# Designing a minibinder against YbaB

The target is the conserved DNA-binding protein YbaB from Amycolatopsis: MDGQLRYRELTSALREIRDALTEVRGIADSPDGLIRATTDGHGRLLELELDPRIYRSSDSQALTTAIADTVHAAAEAAEAEIARIGGKLLTPSTGC

The starting binder has 88 residues: MSLLELSIREKIGRRAFITYMQVIFSDIGKILKEIKDDPELIDKLEEEFEDYAEEFAEYLEDVDDPEVKKEFKKLYNAMKNLFKRARQ

Predicted starting complex, target first:
């Protein structure tokens, strides 16, 4: 009896955590502020904003590297938020 | 180039998704510790685990990243062993 109630409580909490994880977004700006990337909680790129001034440059490899660096930074921010949310099962958390 | 194609090509989000899987499976392991004295609940929990694992596997079919697939396989096998030990 009590085991089934505990099971329902814990699996409901897990579903709430999974739902919170689907709402995660990682956001990062390039150092010069010309590139902004946003990812979801799976690390998929949702949005990439490019200031028109980046199109003045003829160095396509430098631009590609700057975009990749910014997108990876956004994914790192998402990963950190995922880890933070993941620590919330079994409240209060004893796994500090 | 689409955002999806860029994500695949540059392996964007690899660590975020690995952490996502780790969080979900780790939390299932915590639940398993709480209910390990009840075989019926262990069976129910393993069904839920397999549902999450199937969801991850379907996502990974769209993202052809061998390193993430390798990590999924490691995590999946570790969880299967955990369920076996809980039933001893």
């Amino acid at each position: 009896m009590d085991g089934q109630l505990r099971y329902r409580e814990l699996t409901s909490a897990l579903r709430e955590i999974r739902d919170a994880l689907t709402e995660v977004r990682g956001i990062a700006d390039s150092p010069d502020g010309l590139i902004r990337a946003t990812t979801d909680g799976h690390g998929r790129l949702l949005e990439l904003e490019l200031d028109p001034r980046i199109y003045r440059s003829s160095d396509s490899q430098a631009l590609t590297t700057a975009i990749a660096d910014t997108v990876h930074a956004a994914a790192e921010a998402a990963e950190a938020e995922i880890a933070r949310i993941g620590g919330k099962l079994l409240t209060p958390s004893t796994g500090c | 180039m689409s955002l999806l194609e860029l994500s695949i090509r540059e392996k964007i989000g690899r660590r975020a998704f690995i952490t996502y899987m780790q969080v979900i499976f780790s939390d299932i392991g915590k639940i398993l510790k709480e209910i390990k004295d009840d075989p019926e609940l262990i069976d129910k929990l393993e069904e839920e685990f397999e549902d999450y694992a199937e969801e991850f596997a379907e996502y990974l079919e769209d993202v052809d990243d061998p390193e993430v697939k390798k990590e999924f396989k490691k995590l999946y096998n570790a969880m299967k062993n955990l369920f076996k030990r809980a039933r001893q």

The binder's first two helices lie against two target helices and the loop around target H42, a surface that mixes hydrophobic patches with charged side chains. All structures here are computed, so every effect on binding is a prediction, not a measurement. Each mutant makes its changes in the best binder so far, which we call the baseline.

## The hydrophobic center and its flanks

Binder I8 has no steady contact, Y20 lies against target L21 and H42, and V23 touches target G86. Is I8R/Y20M/V23I a weaker or stronger partner? Stronger, the prediction says, and it becomes the baseline.

R8 hydrogen-bonds to target H72, and binder E5 settles against target A68 and H72. M20 adds target G41 and I82, while I23 adds target L21 and I82. A few contacts go, including binder T19's hydrogen bond to target E79. Flexible methionine and the larger isoleucine may fill the hydrophobic center better, though we cannot credit any single change.

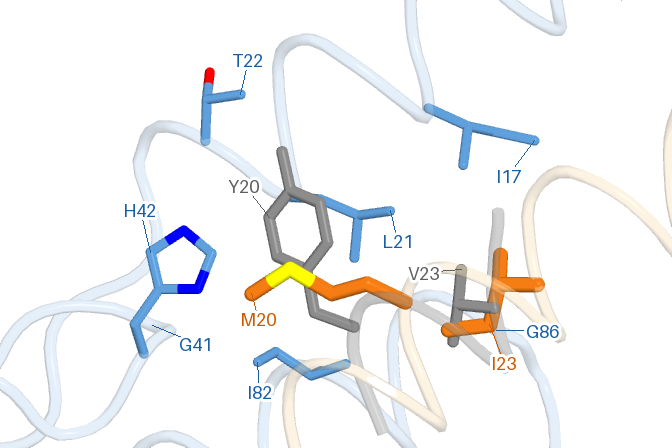
Y20M and V23I near target L21, H42 and I82, with old side chains gray, new ones orange and target residues blue. Each close-up shows one of several predicted models, with close polar atoms joined by dashes; some don't hold up in repeat predictions, and the text doesn't count them.

Binder E34 forms a salt bridge with target R6, L41 touches target G3 and Y7, and K44 contacts target Q4 and Y7. Would E34D/L41I/K44R make the binder better? Probably not; it looks far worse.

The salt bridge and most neighboring contacts survive, but binder positions 44 and 45 lose backbone hydrogen bonds to target Y7, and binder I31 leaves target T11. Even conservative changes may unsettle this end.

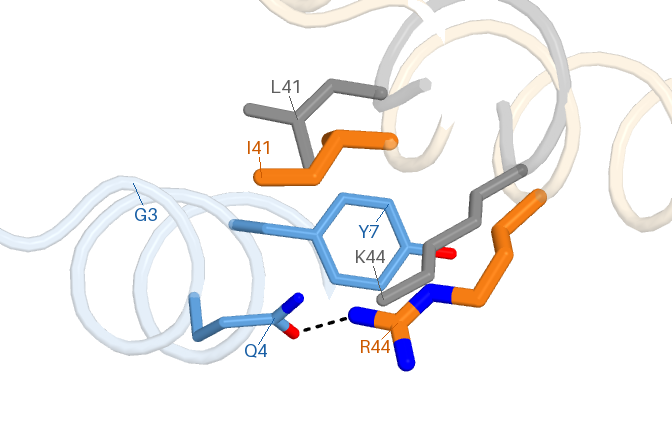
L41I and K44R beside target G3, Q4 and Y7.

Binder I23 packs against target L21, I82 and G86, K44 against target Y7, and E55 pairs with target R18. Would you keep I23L/K44G/E55Q or drop it? Drop it; predicted binding suffers badly.

No reliable bound arrangement emerges, so we cannot read new contacts. Glycine tends to loosen helices, and glutamine lacks the charge for a salt bridge; either could matter.

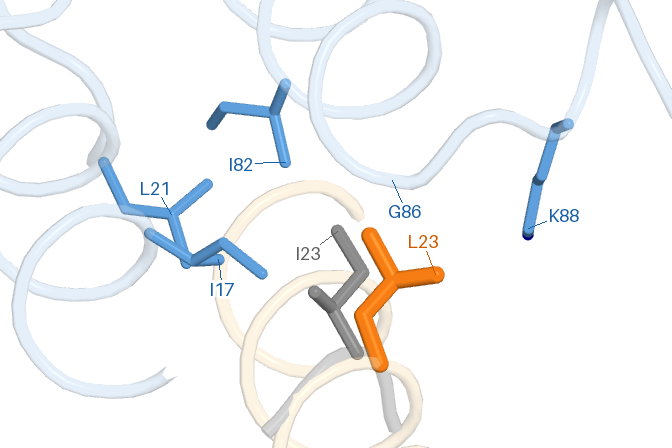
I23L, overlaid on the baseline's pose, near target L21, I82 and G86.

Binder R8 bonds to target H72, F17 rests on target H42, and M20 sits against target L21 and I82. How should R8K/F17L/M20R compare with the baseline? It should bind far worse.

Its placement on the target is uncertain. One plausible cost is putting charged arginine among hydrophobic side chains.

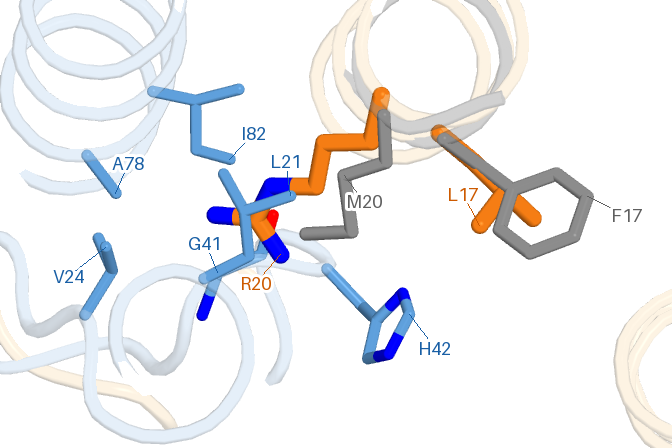
M20R and F17L, overlaid on the baseline's pose, near target L21, H42 and I82.

## Around target Y7, R18 and E79

Binder R8 meets target H72, E34 pairs with target R6, and L45 packs on target Y7. Does R8E/E34D/L45N increase binding, decrease it or leave it unchanged? The predicted binding falls sharply.

The model cannot settle on a complex. Polar asparagine may cover the tyrosine ring poorly, and position 8 also reverses its charge.

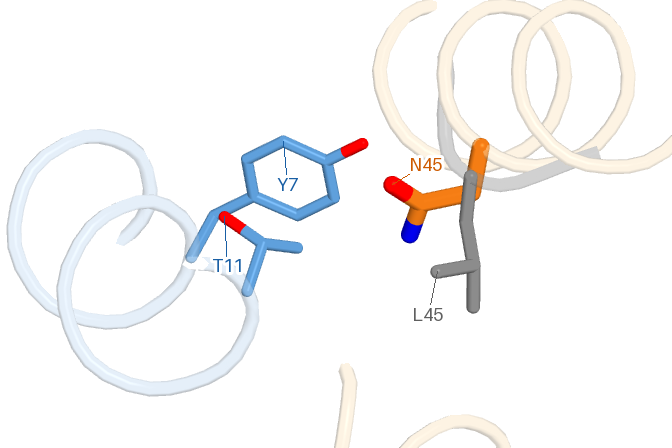
L45N, overlaid on the baseline's pose, beside target Y7 and T11.

Binder E5 touches target A68 and H72, I24 touches target L14, R18 and L21, and E55 pairs with target R18. What happens if we go with E5Q/I24L/E55P? Binding is expected to weaken.

Q5 and P55 make no lasting contact, and L24 loses target L14. Binder D27 and K44 also lose contacts. The missing salt bridge and proline's tendency to disrupt helices are both possible causes.

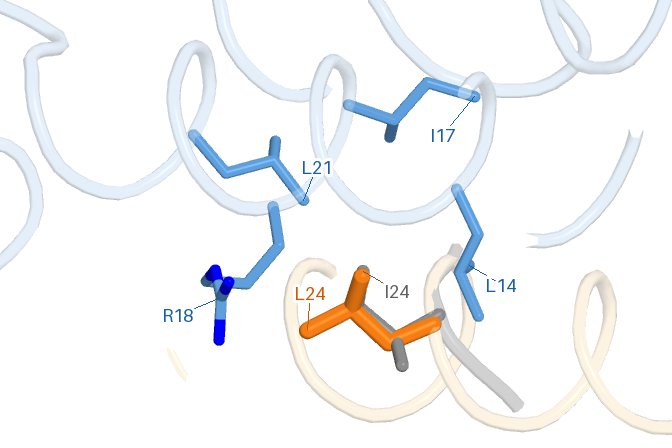
I24L among target L14, I17, R18 and L21.

Binder A16 lies against target E79, while L41 and L45 both touch target Y7. Is A16E/L41A/L45I a weaker or stronger partner? Much weaker, it appears.

There is no trustworthy pose to inspect. Glutamate would probably repel target E79, and alanine offers the tyrosine less surface to pack against.

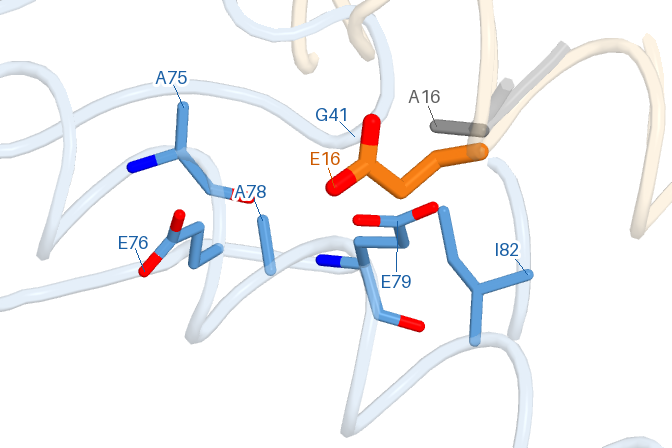
A16E, overlaid on the baseline's pose, near target E76, E79 and I82.

## Along the binder's first helix

Binder E5 contacts target A68 and H72, Q22 has no regular partner, and E34 pairs with target R6. Would E5D/Q22M/E34R improve the binder? Probably not; it looks far worse.

How it would dock is unclear. Arginine at 34 would face another arginine, plausibly turning attraction into repulsion.

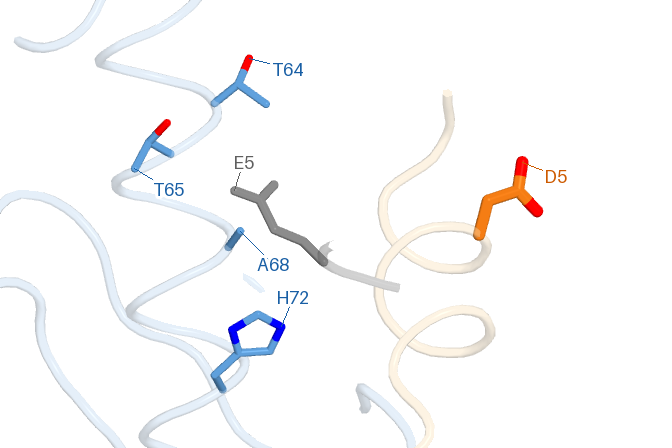
E5D, overlaid on the baseline's pose, near target A68 and H72.

Binder R8 bonds to target H72, and both D27 and I28 lie against target L14. Would you keep R8A/D27V/I28T or drop it? Drop it; modeled binding suffers.

A8 still touches target H72, without the hydrogen bond. V27 adds target I17, but T28 only grazes target L14, and binder I23 loses target I82. The added hydrophobic contact apparently cannot offset these losses.

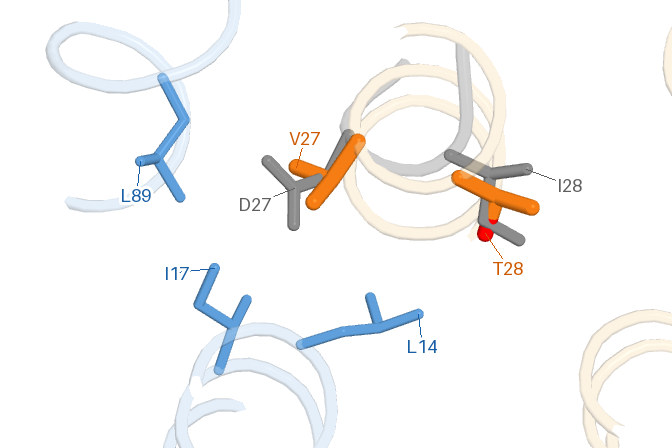
D27V and I28T near target L14, I17 and L89.

Binder R8 meets target H72, I23 sits against target L21 and I82, and E55 pairs with target R18. Should R8L/I23S/E55F bind better or worse than the baseline? Far worse, by prediction.

No convincing complex forms in the model. Small, polar serine may leave the center underfilled, while the other changes remove polar partners for target H72 and R18.

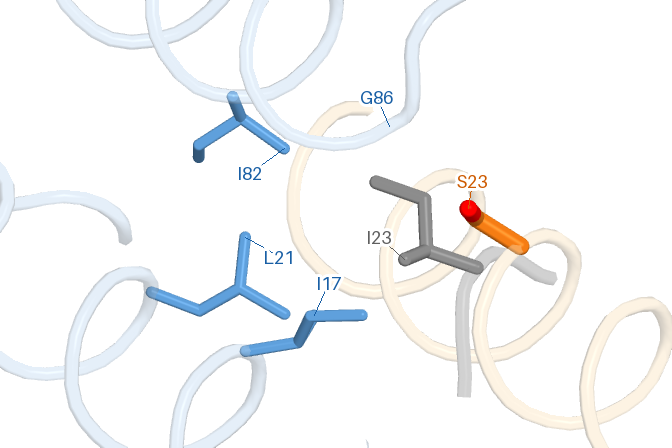
I23S, overlaid on the baseline's pose, near target L21, I82 and G86.

Binder E5 touches target A68 and H72, A16 touches target E79, and I31 nestles among target L10, T11 and L14. Would you class binding with E5R/A16G/I31F as increased, decreased or unchanged? Greatly decreased, in the calculation.

Without a dependable pose, we can only suggest that phenylalanine crowds its site or glycine destabilizes the helix.

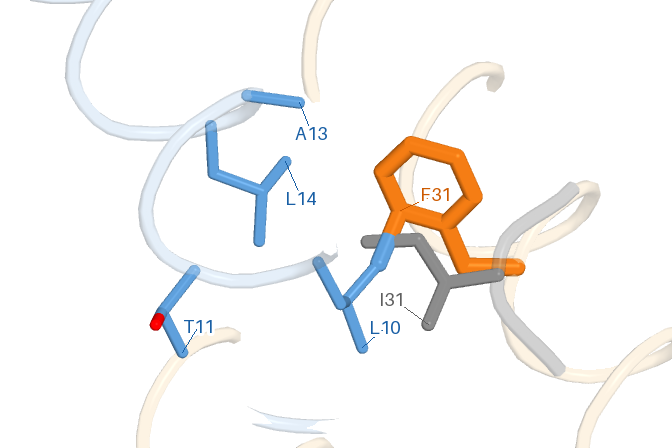
I31F beside target L10, T11, A13 and L14.

## From the binder's second helix to the target's loop

Binder E34 pairs with target R6, K44 contacts target Q4 and Y7, and Y52 lies across target L14 and R18. What happens with E34D/K44E/Y52A? Predicted binding gets much weaker.

The binder finds no clear position. Alanine gives up a broad aromatic surface, which may matter alongside the charge reversal at 44.

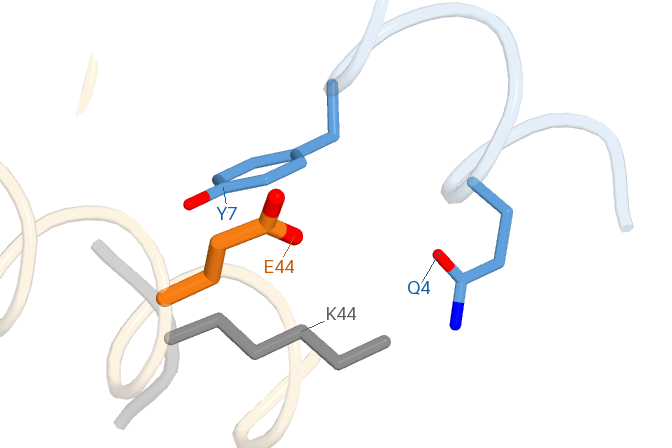
K44E, overlaid on the baseline's pose, beside target Q4 and Y7.

Binder R9 hydrogen-bonds to the backbone of target G43, I12 touches target H72, A75 and E76, and Y52 covers target L14 and R18. Is R9F/I12T/Y52L a weaker or stronger partner? Far weaker, it appears.

The computed arrangement is too doubtful to interpret. A rigid ring may fit poorly at 9, and positions 12 and 52 both lose packing surface.

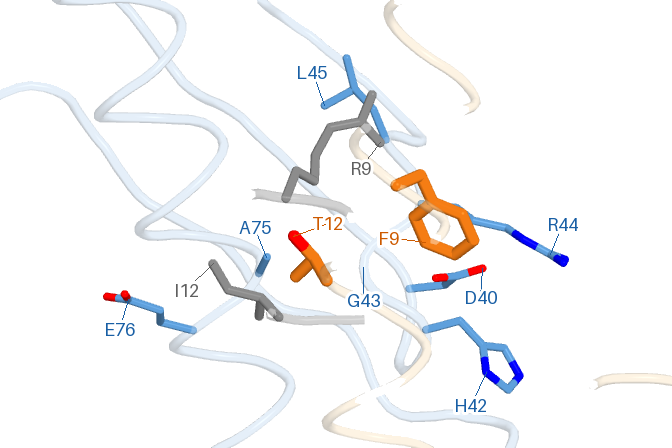
R9F and I12T, overlaid on the baseline's pose, near target G43, A75 and E76.

Binder R9 bonds to target G43, E10 has no steady contact, and A16 touches target E79. Would R9M/E10K/A16M make the binder better? Probably, yes, and it becomes the new baseline.

M9 trades the hydrogen bond for packing against target G43, V71, H72 and A75. M16 reaches target G41, H42, A78 and I82 while keeping E79. K10 stays out of contact, and a few neighboring contacts shift. The flexible methionines plausibly fill space between the target's loop and helix, although neither is tested alone.

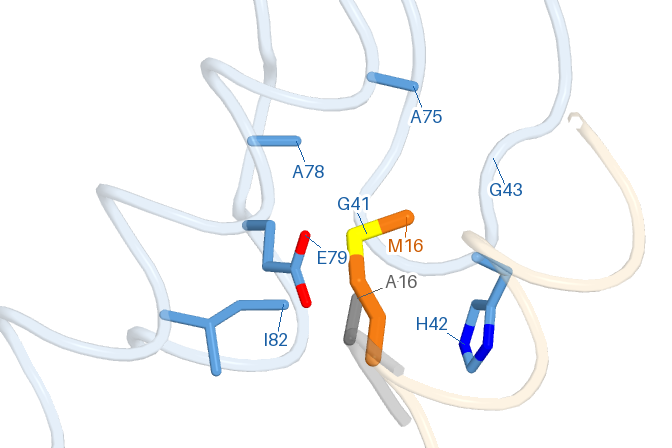
A16M among target G41, H42, A78, E79 and I82.

Binder R8 bonds to target H72, E34 pairs with target R6, and E48 touches target T11. Would you keep R8I/E34A/E48M or drop it? Drop it; expected binding suffers severely.

Its binding mode is unresolved. Losing both the hydrogen bond and the salt bridge is a possible explanation.

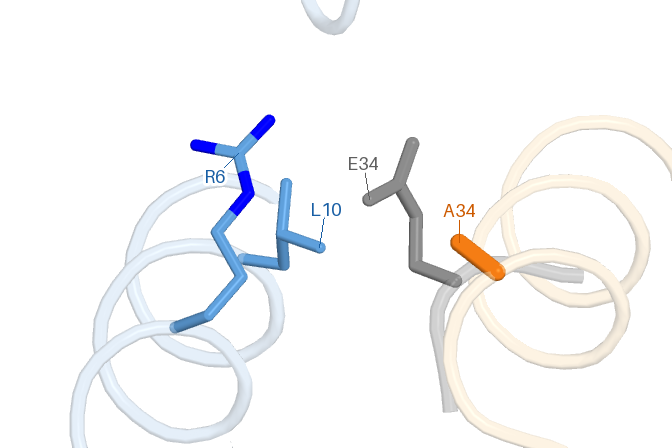
E34A, overlaid on the baseline's pose, beside target R6 and L10.

Binder E5 touches target A68 and H72, while F17 and Y59 both pack on target H42, with Y59 also hydrogen-bonding to it. How should E5D/F17P/Y59I compare with the baseline? It should bind far worse.

D5 loses steady contact, P17 scarcely reaches target H42, and I59 keeps the packing without the bond. Binder M9 loses most of its partners, despite small gains nearby. Proline may distort the first helix just as the histidine loses its aromatic neighbors.

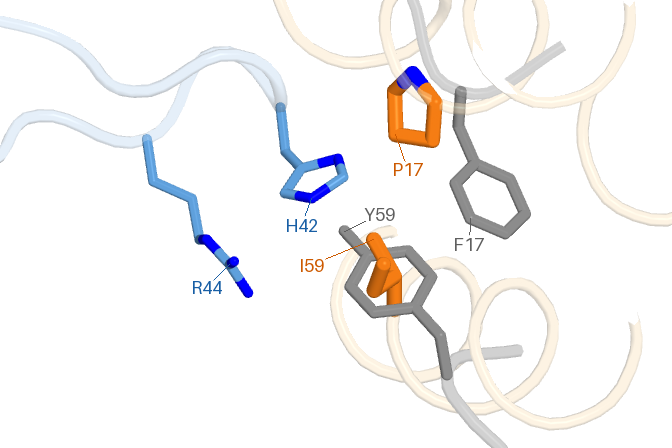
Y59I and F17P near target H42 and R44.

## The whole interface

The best design carries I8R/R9M/E10K/A16M/Y20M/V23I and is predicted to bind far better than the start, with a confidently modeled interface: MSLLELSRMKKIGRRMFITMMQIIFSDIGKILKEIKDDPELIDKLEEEFEDYAEEFAEYLEDVDDPEVKKEFKKLYNAMKNLFKRARQ

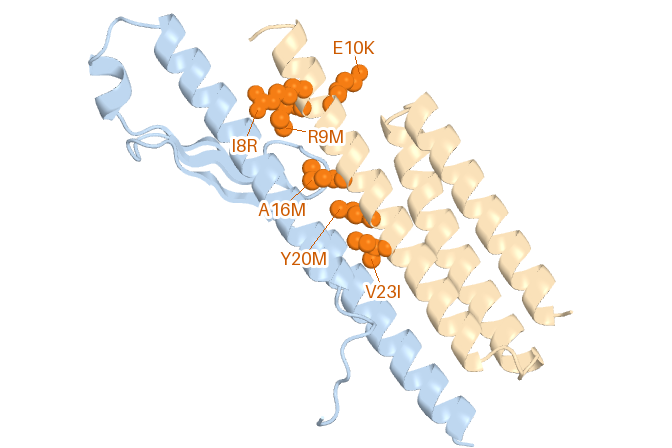
The final complex, with the target pale blue, the binder pale orange and side chains that differ from the start as orange spheres.

What does this target want? Every mutant combines changes, so the lessons for individual positions are inferences. The predictions favor flexible hydrophobic side chains at binder positions 9, 16 and 20, with methionine reaching between the target's loop and its helix from V71 to I82. They favor isoleucine at 23, against target L21 and I82. Binder I24, I28, I31 and Y52 cover the target's stretch from L10 to L21, while L41, K44 and L45 surround target Y7.

Around that packing, the favored design has binder R8 bonding to target H72, and the aromatic F17 and Y59 against target H42. Binder R15, E34 and E55 meet opposite charges at target E79, R6 and R18, respectively.

The predictions argue against charged or small polar residues in the hydrophobic center, like charges facing each other, and glycine or proline in the contact helices. Even similar side chains deserve caution near target Y7 and R6.